# Designing a minibinder for ribonuclease VapC

The starting design is a helical minibinder of 94 residues that lays its second helix against ribonuclease VapC from the Terrabacteria group.

Target: MSLIYADSSALVRAYFPDEPDHADLRTLLLEGNEAVVTSEIARLELASAARGASSGGRLSRWSELLARIDVDLAEGGPIGPIGLRPDLILPAAYRLVVEHRLRTLDAIHLAVCVEECPAFAGDDTIIFVTRDREQAAAARALGLETG

Starting design: KKKKKKKKKKLKKAMKAMSIGNVILLLALMAYRLARRFEENPSEDNREDAELYRELAEDFLEENDDLTDEERRAVERALRTIEEVEERIDELER

Predicted structure:
């Protein structure tokens, strides 16, 4: 069994049908049997992506998508959002920005995975799922399995 | 057993550092993965983990009397899942 940490780049693709790898990521992250967690900041990132990716005149589509995301993040849904602990995560993310030249949010996701997921996974393998190449390379350099 | 007691102490220490929301997520994941392990490979070997997870959830409810109704119900759902696995294990021991 595995614990999946889903980065926002993978979650965006799971929710937006016109994204590359959409069907595979939807199956893995939303419809599969492996436990999936992410950072609570992912809700904000998904909302930002919905606004940025939308062509004009798709307001009702946005509302439906955001409502579905909130159901999926709620208790009993397929995605467990990990609450942010700034005093733990921000120093860890700072080191990752410096050492691996990561963007701020990419470093936060990786820091949450490194610092929080061991307690949630127990003896299960942690898999960091992302579609950002630099973030994936940083995850592997830290010894994480990637997907 | 001595290993279970050490594991429980370690987990309770980690839980003490978490927010209430993160503890509830941890308990829900423990229950889900316990039930999934049992469904995929039914075995009495799951009893030790089931007992550990039930004790952690019961202790959390006892130690946190100010939970919201939603928070309490989430922990109680995890408990029911764990208890169902224990009942199934008791059936195997027949």
């Amino acid at each position: 069994m595995s614990l999946i940490y889903a980065d926002s780049s993978a979650l965006v693709r799971a929710y937006f049908p016109d994204e590359p790898d959409h069907a595979d990521l939807r199956t893995l992250l939303l419809e599969g049997n492996e436990a999936v967690v992410t950072s609570e900041i992912a809700r904000l990132e998904l909302a930002s992506a919905a606004r940025g990716a939308s062509s004009g005149g798709r307001l009702s589509r946005w509302s439906e998508l955001l409502a579905r995301i909130d159901v999926d993040l709620a208790e009993g849904g397929p995605i467990g959002p990990i609450g942010l602990r700034p005093d733990l995560i921000l120093p860890a993310a700072y080191r990752l920005v410096v050492e691996h030249r990561l963007r701020t949010l990419d470093a936060i996701h990786l820091a949450v995975c490194v610092e929080e997921c061991p307690a949630f996974a127990g003896d299960d393998t942690i898999i960091f799922v992302t579609r950002d190449r630099e973030q994936a390379a940083a995850a592997r350099a830290l010894g994480l399995e990637t997907g | 057993k001595k290993k279970k007691k050490k594991k429980k102490k370690k987990l309770k220490k980690a839980m003490k550092a978490m927010s209430i929301g993160n503890v509830i997520l941890l308990l829900a994941l423990m229950a889900y993965r316990l039930a999934r392990r049992f469904e995929e490979n039914p075995s009495e070997d799951n009893r030790e983990d089931a007992e550990l997870y039930r004790e952690l959830a019961e202790d959390f409810l006892e130690e946190n009397d100010d939970l919201t109704d939603e928070e309490r119900r989430a922990v109680e759902r995890a408990l029911r899942t764990i208890e169902e696995v224990e009942e199934r294990i008791d059936e195997l021991e027949r």

Along helix 2, binder L25, L26 and L29 gather around target F120, while binder R33 and R36 pair with target D124 and E34. Helix 1 reaches target R85, and helix 4 meets target E75. All structures and outcomes here are computed rather than measured, so real binding may differ.

Mutations are always in the binder, and target residues are labelled as such. Each design is compared with the working design, the best so far.

## Helix 1 and the length of helix 2

What does A17V+R36L do? The backbone of A17 hydrogen-bonds to target R85, while R36 contacts target M1, bonds to target N33's backbone and forms a salt bridge with target E34.

Prediction: The design ranks far worse, with no reliable placement on the target. Leucine cannot make arginine's polar bonds, a plausible cause, though valine may contribute.

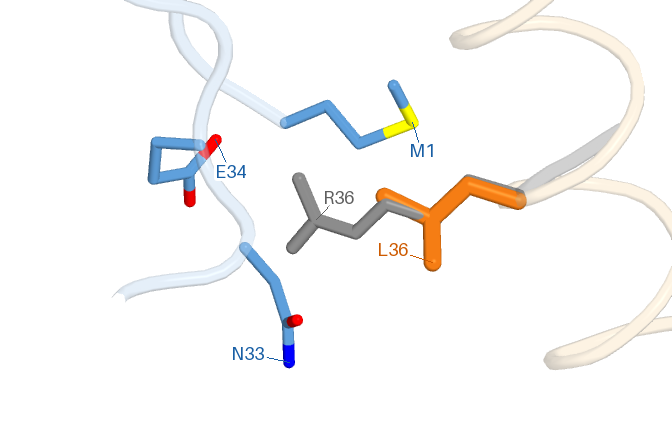
R36L overlaid on the earlier pose near target M1, N33 and E34, with old side chains gray, new ones orange and target residues blue in all close-ups. In every panel, a dashed line is a polar contact in that particular model; the text goes by what most predictions agree on, which may be fewer bonds.

How does A17K+L29V fare? A17 has its backbone bond to target R85, and L29 rests against target F120.

Prediction: It ranks better and becomes the working design. Both contacts persist, while L26 gains target A119 and R33 gains target A35. The smaller valine may let the helix settle closer, but the credit cannot be divided between the mutations.

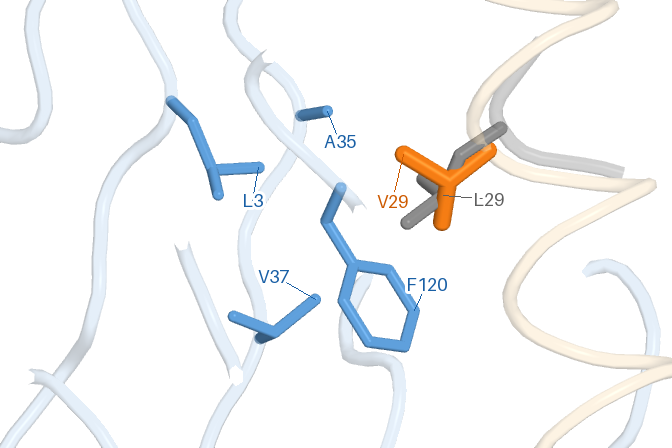
L29V beside target L3, A35, V37 and F120.

What about N22D+E40L? N22 touches target G83 and bonds to its backbone, while E40 has no lasting contact.

Prediction: The ranking is about level, so the working design stays. D22 keeps the bond, L40 reaches target M1, and M18 meets target F120. These extra nonpolar contacts bring no evident net gain.

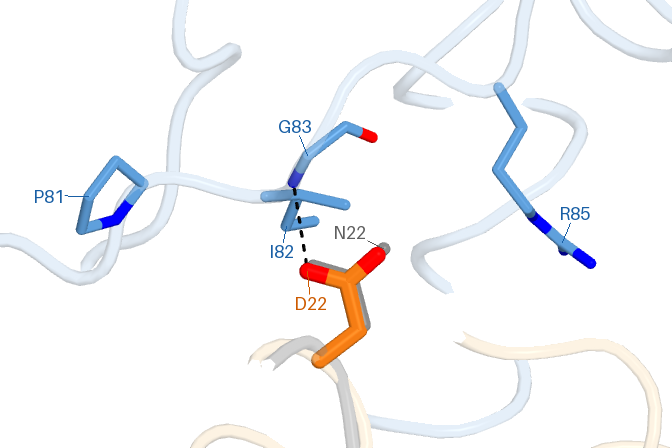
N22D beside target P81, I82, G83 and R85.

## The face toward the target's N-terminus

What follows from R33F+R36L? R33 touches target M1 and A35, bonds to the backbones of target F120 and A121, and pairs with target D124. R36 bonds to target N33 and E34.

Prediction: This ranks far worse, and no dependable pose emerges. Two hydrophobic side chains probably cannot satisfy the carboxylates and backbone oxygens that the arginines served.

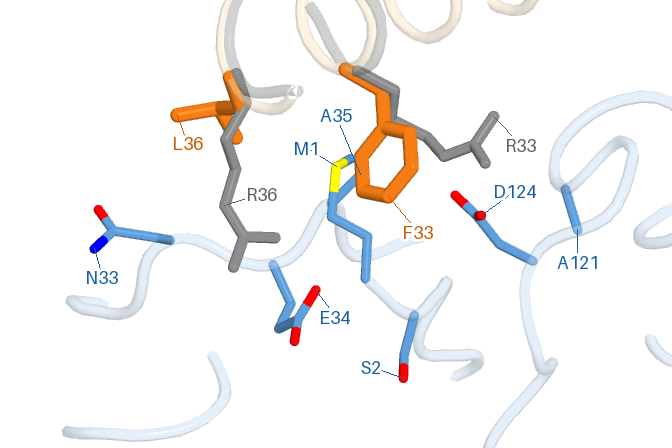
R33F+R36L overlaid on the earlier pose near target M1, N33, E34, A121 and D124.

How does L26F+R37I compare? L26 lies against target A119 and F120, while R37 touches target M1 and forms a salt bridge with target D124.

Prediction: It ranks far worse. F26 retains only target F120, I37 retains only target M1, and Y32 loses its bond to target N33, although L25 and R36 gain contacts. The lost charge or the bulkier ring could be responsible.

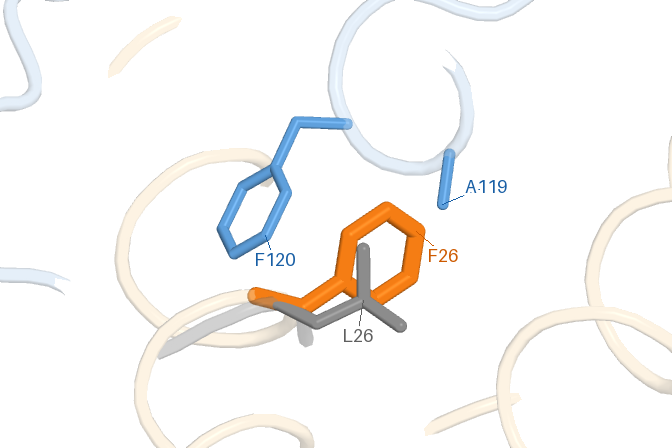
L26F beside target A119 and F120.

What happens with R33I+R37Y? Both arginines touch target M1 and pair with target D124.

Prediction: The pair ranks far worse, leaving the binder's position uncertain. Target D124 loses both positive partners, which likely matters.

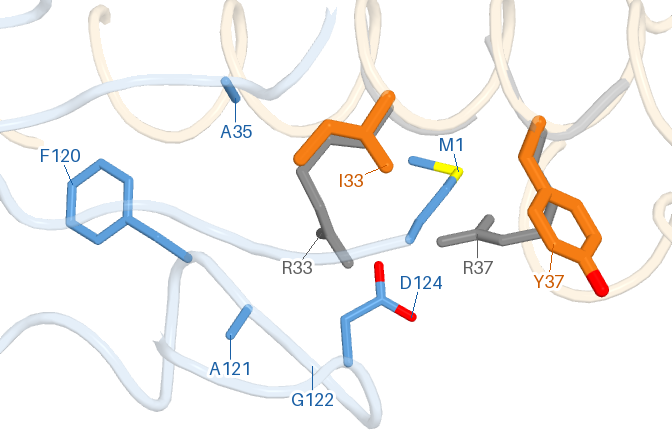
R33I+R37Y overlaid on the earlier pose near target M1, F120, A121 and D124.

Where does Y32L+R36K land? Y32 touches target N33 and A35 and bonds to the former's backbone, as does R36, which also pairs with target E34.

Prediction: It ranks worse. L32 makes no stable contact, and K36 touches target M1 and N33 without either of arginine's bonds. Positive charge alone may not substitute for arginine's reach and multiple hydrogen-bond donors.

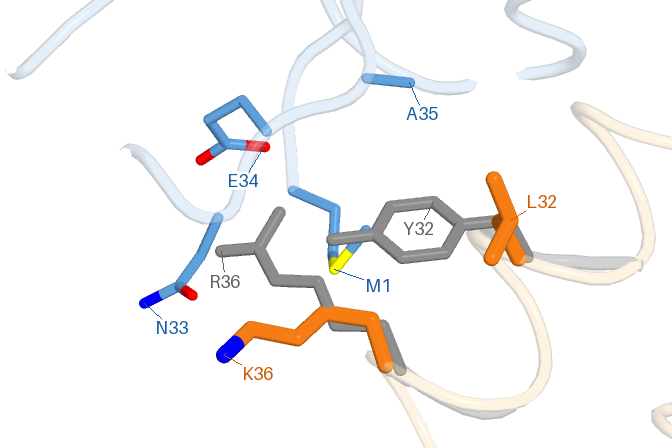
Y32L+R36K beside target M1, N33, E34 and A35.

## The hydrophobic patch and the loop at target N33

What does L25N+R37F do? L25 nestles against target G80, I82 and F120, and R37 meets target M1 and D124.

Prediction: The result ranks far worse, without a trustworthy pose. A polar amide enters a greasy patch while a salt bridge becomes impossible, and either could explain it.

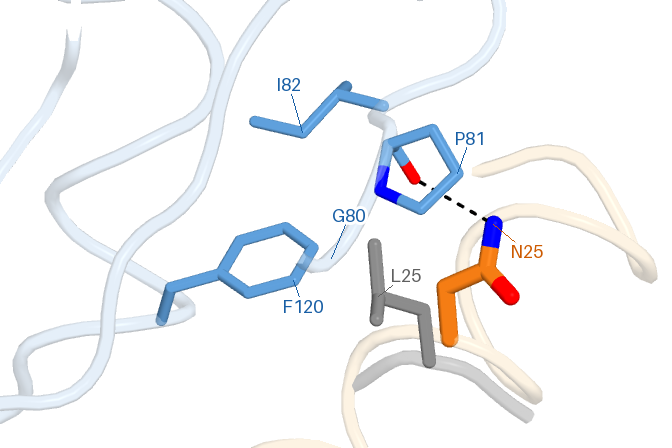
L25N beside target G80, P81, I82 and F120.

And L25I+Y32F? L25 touches target G80, I82 and F120, while Y32 bonds to target N33's backbone and touches target A35.

Prediction: This design ranks far worse. The binder shifts, I25 touches only target G80 and P81, and F32 has no persistent contact. Leucine's branching pattern, tyrosine's hydroxyl or both seem to help position the helix.

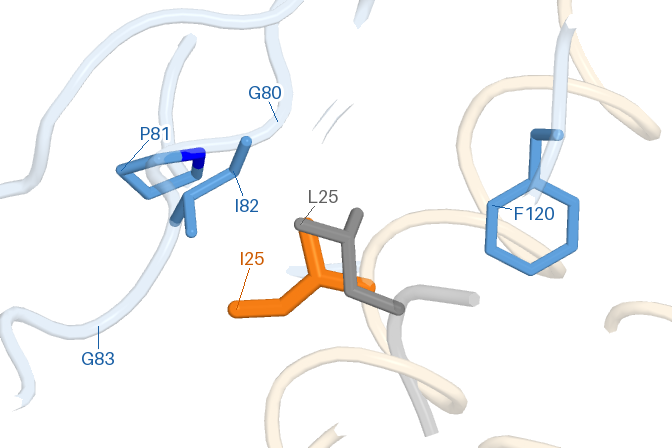
L25I beside target G80, P81, I82, G83 and F120.

How about R36M+R37Y? Both arginines touch target M1, and they pair with target E34 and D124, respectively.

Prediction: The combination ranks far worse. Both replacements still touch target M1, but the salt bridges and the bond to target N33 vanish, suggesting that packing alone is insufficient here.

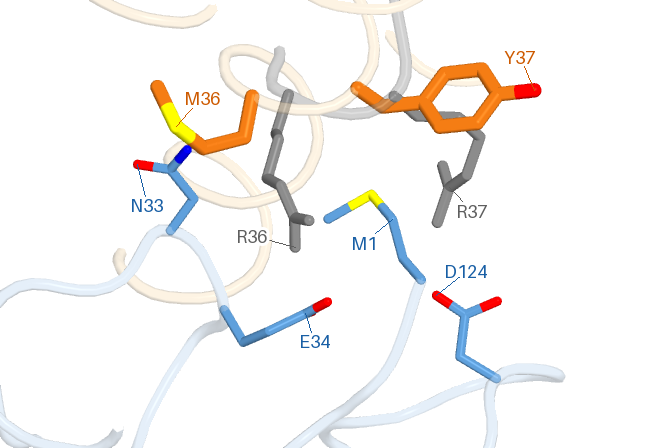
R36M+R37Y beside target M1, N33, E34 and D124.

What comes of N22S+Y32K? N22 bonds to the backbone of target G83, and Y32 to that of target N33.

Prediction: It ranks worse. S22 preserves its bond, whereas K32 only grazes target N33, E34 and A35. Losing tyrosine's ring and hydroxyl is the likelier cause.

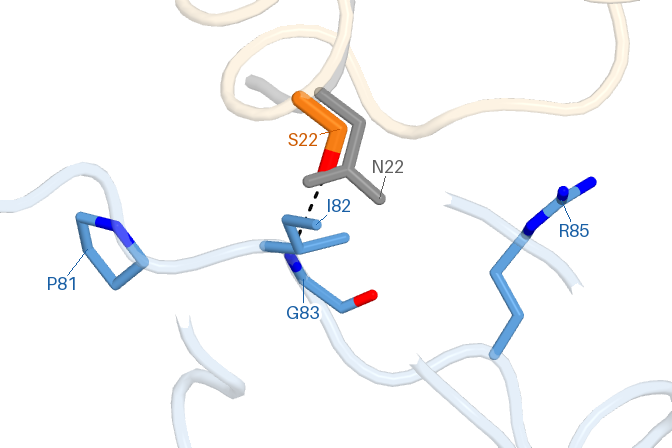
N22S beside target P81, I82, G83 and R85.

## Around target F120 and D124, and the flanking helices

How does R33Y+A74V fare? R33 bonds to target F120, A121 and D124, while A74, on helix 4, starts out against target E75.

Prediction: It ranks far worse, and the model cannot place it with confidence. Tyrosine can donate a hydrogen bond but probably cannot replace a charged group with several partners. Valine's share is unknown.

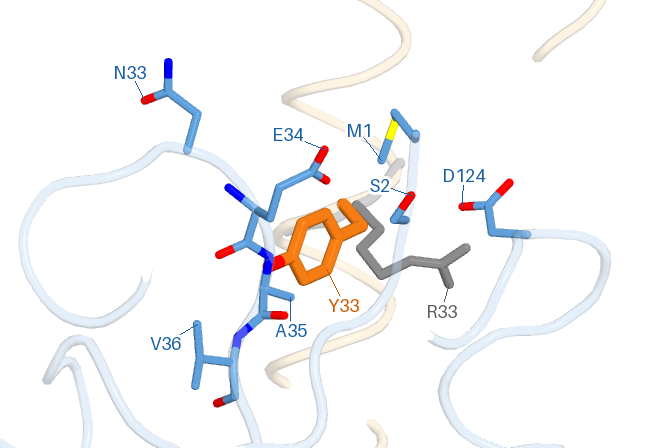
R33Y overlaid on the earlier pose near target M1, N33, E34, A35 and D124.

What does M30W+E83R do? Neither M30, on helix 2, nor E83, on helix 4, touches the target consistently.

Prediction: This ranks better and becomes the working design. W30 lies against target F120 and bonds to target A119's backbone, while R83 stays out of contact. Tryptophan's broad ring and NH donor plausibly explain the gain, though a charge effect from R83 remains possible.

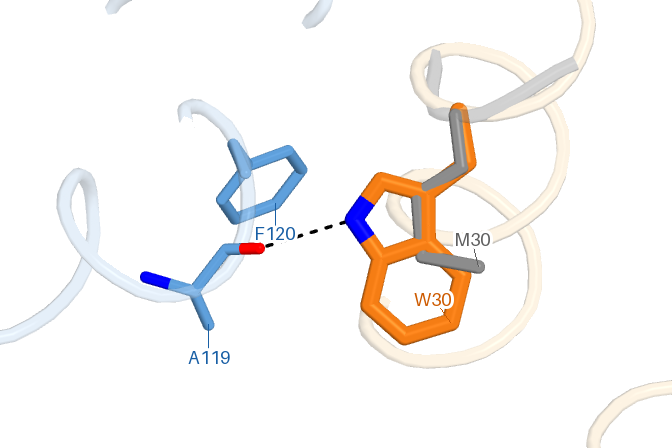
M30W beside target A119 and F120.

What about R33L+E70R? R33 bonds to target F120, A121 and D124, whereas E70 has no regular partner.

Prediction: The design ranks far worse, with no credible pose. An arginine added on helix 4 apparently cannot make up for the bonds removed at position 33.

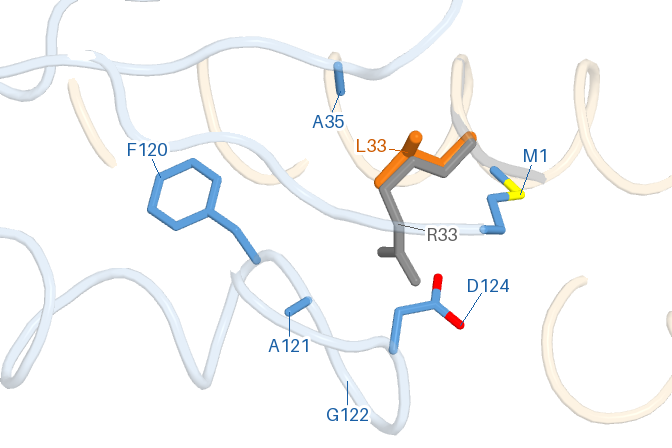
R33L overlaid on the earlier pose near target M1, F120, A121 and D124.

Where does R37K+D49R land? R37 meets target M1 and D124, while D49, on helix 3, makes no sustained contact.

Prediction: It ranks about the same and is not carried forward. K37 keeps both contacts, R49 makes none, and K7 gains a salt bridge with target D123. Position 37 seems to need positive charge more than arginine itself.

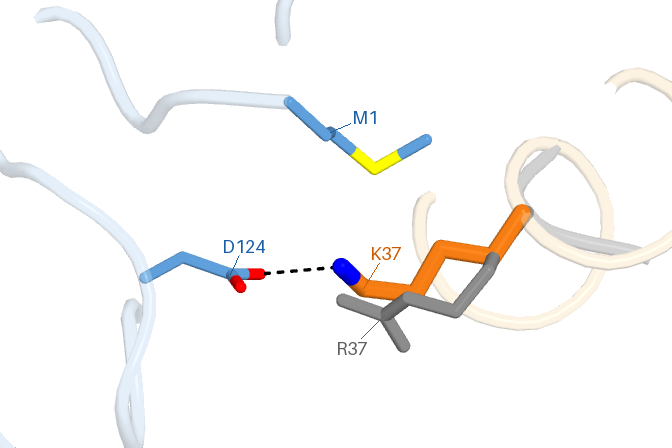
R37K beside target M1 and D124.

What follows from Y32Q+R33M? Y32 bonds to target N33, and R33 to target F120, A121 and D124.

Prediction: The pair ranks far worse. Q32 touches only target A35, and M33 touches target L3, A35 and D124. W30 gains a bond to target F120's backbone, but that seemingly cannot offset the polar bonds lost at both positions.

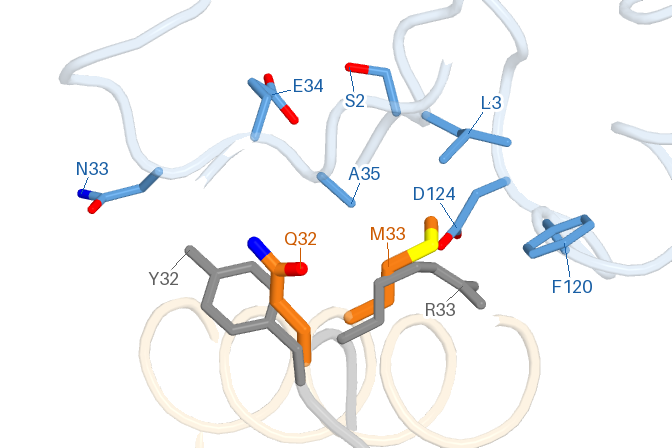
Y32Q+R33M beside target L3, N33, A35, F120 and D124.

How does R33T+A74N compare? R33 bonds to target F120, A121 and D124, while A74 just brushes target E75.

Prediction: It ranks far worse and finds no reliable pose. Threonine is polar but probably too short, and lacks the charge, to take over from arginine. Asparagine's effect cannot be separated out.

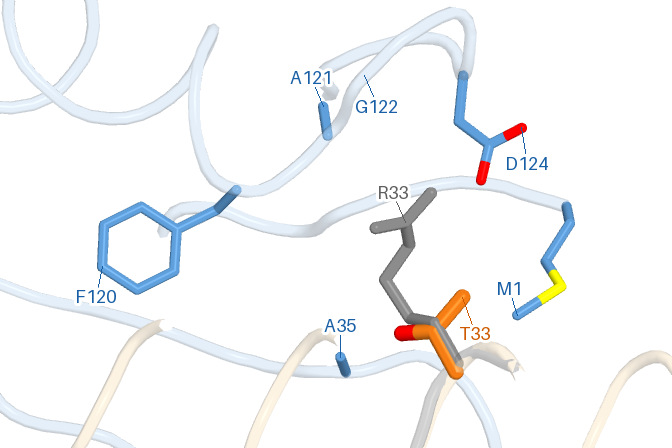
R33T overlaid on the earlier pose near target M1, F120, A121 and D124.

What does R33L+R37K do? Both arginines touch target M1 and pair with target D124.

Prediction: This design ranks far worse, its placement unresolved. Since R37K was tolerated alongside D49R, the loss of R33 is the probable cause.

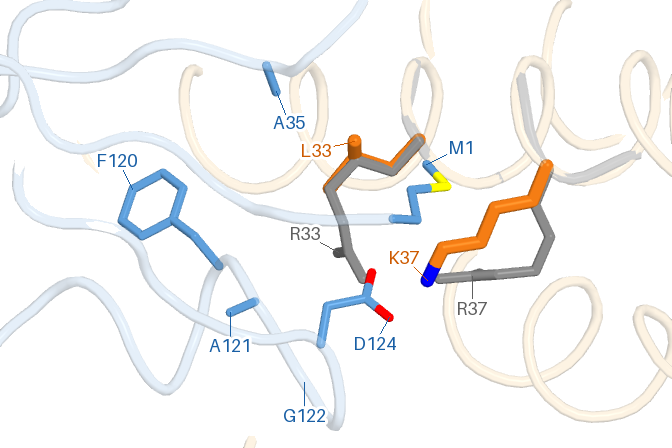
R33L+R37K overlaid on the earlier pose near target M1, F120, A121 and D124.

## The whole interface

The best design carries A17K+L29V+M30W+E83R. It ranks far better than the start, and its interface is predicted with confidence.

Final design: KKKKKKKKKKLKKAMKKMSIGNVILLLAVWAYRLARRFEENPSEDNREDAELYRELAEDFLEENDDLTDEERRAVERALRTIREVEERIDELER

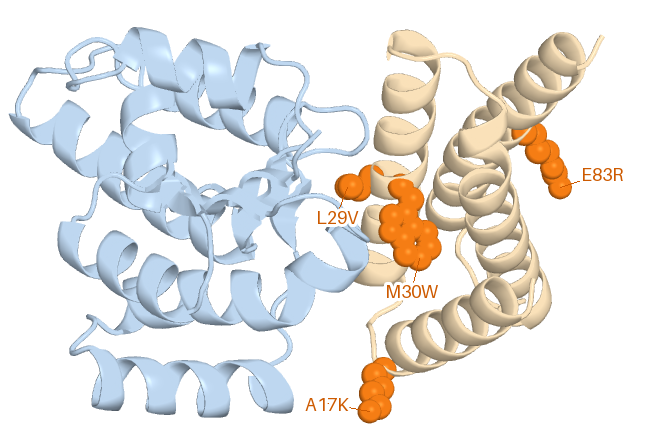
The final complex, with the target pale blue, the binder pale orange and side chains that differ from the start as orange spheres.

The predictions favor a helix with hydrophobic residues around target F120 and charged residues farther along. In the hydrophobic patch, they favor binder L25, L26, V29 and W30, the last also bonding to the target backbone. At the edges, a small polar residue at binder position 22 bonds to target G83, K17's backbone meets target R85, and R77 pairs with target E75.

In the polar region, they favor binder R33 for target D124 and the nearby backbone, Y32 and R36 for the loop at target N33 and E34, and arginine or lysine at binder position 37.

Because mutations come in pairs, these individual preferences are inferences. The predictions argue against removing the positive charge at binder positions 33, 36 or 37, replacing Y32, or reshaping L25 and L26, even with other hydrophobic side chains.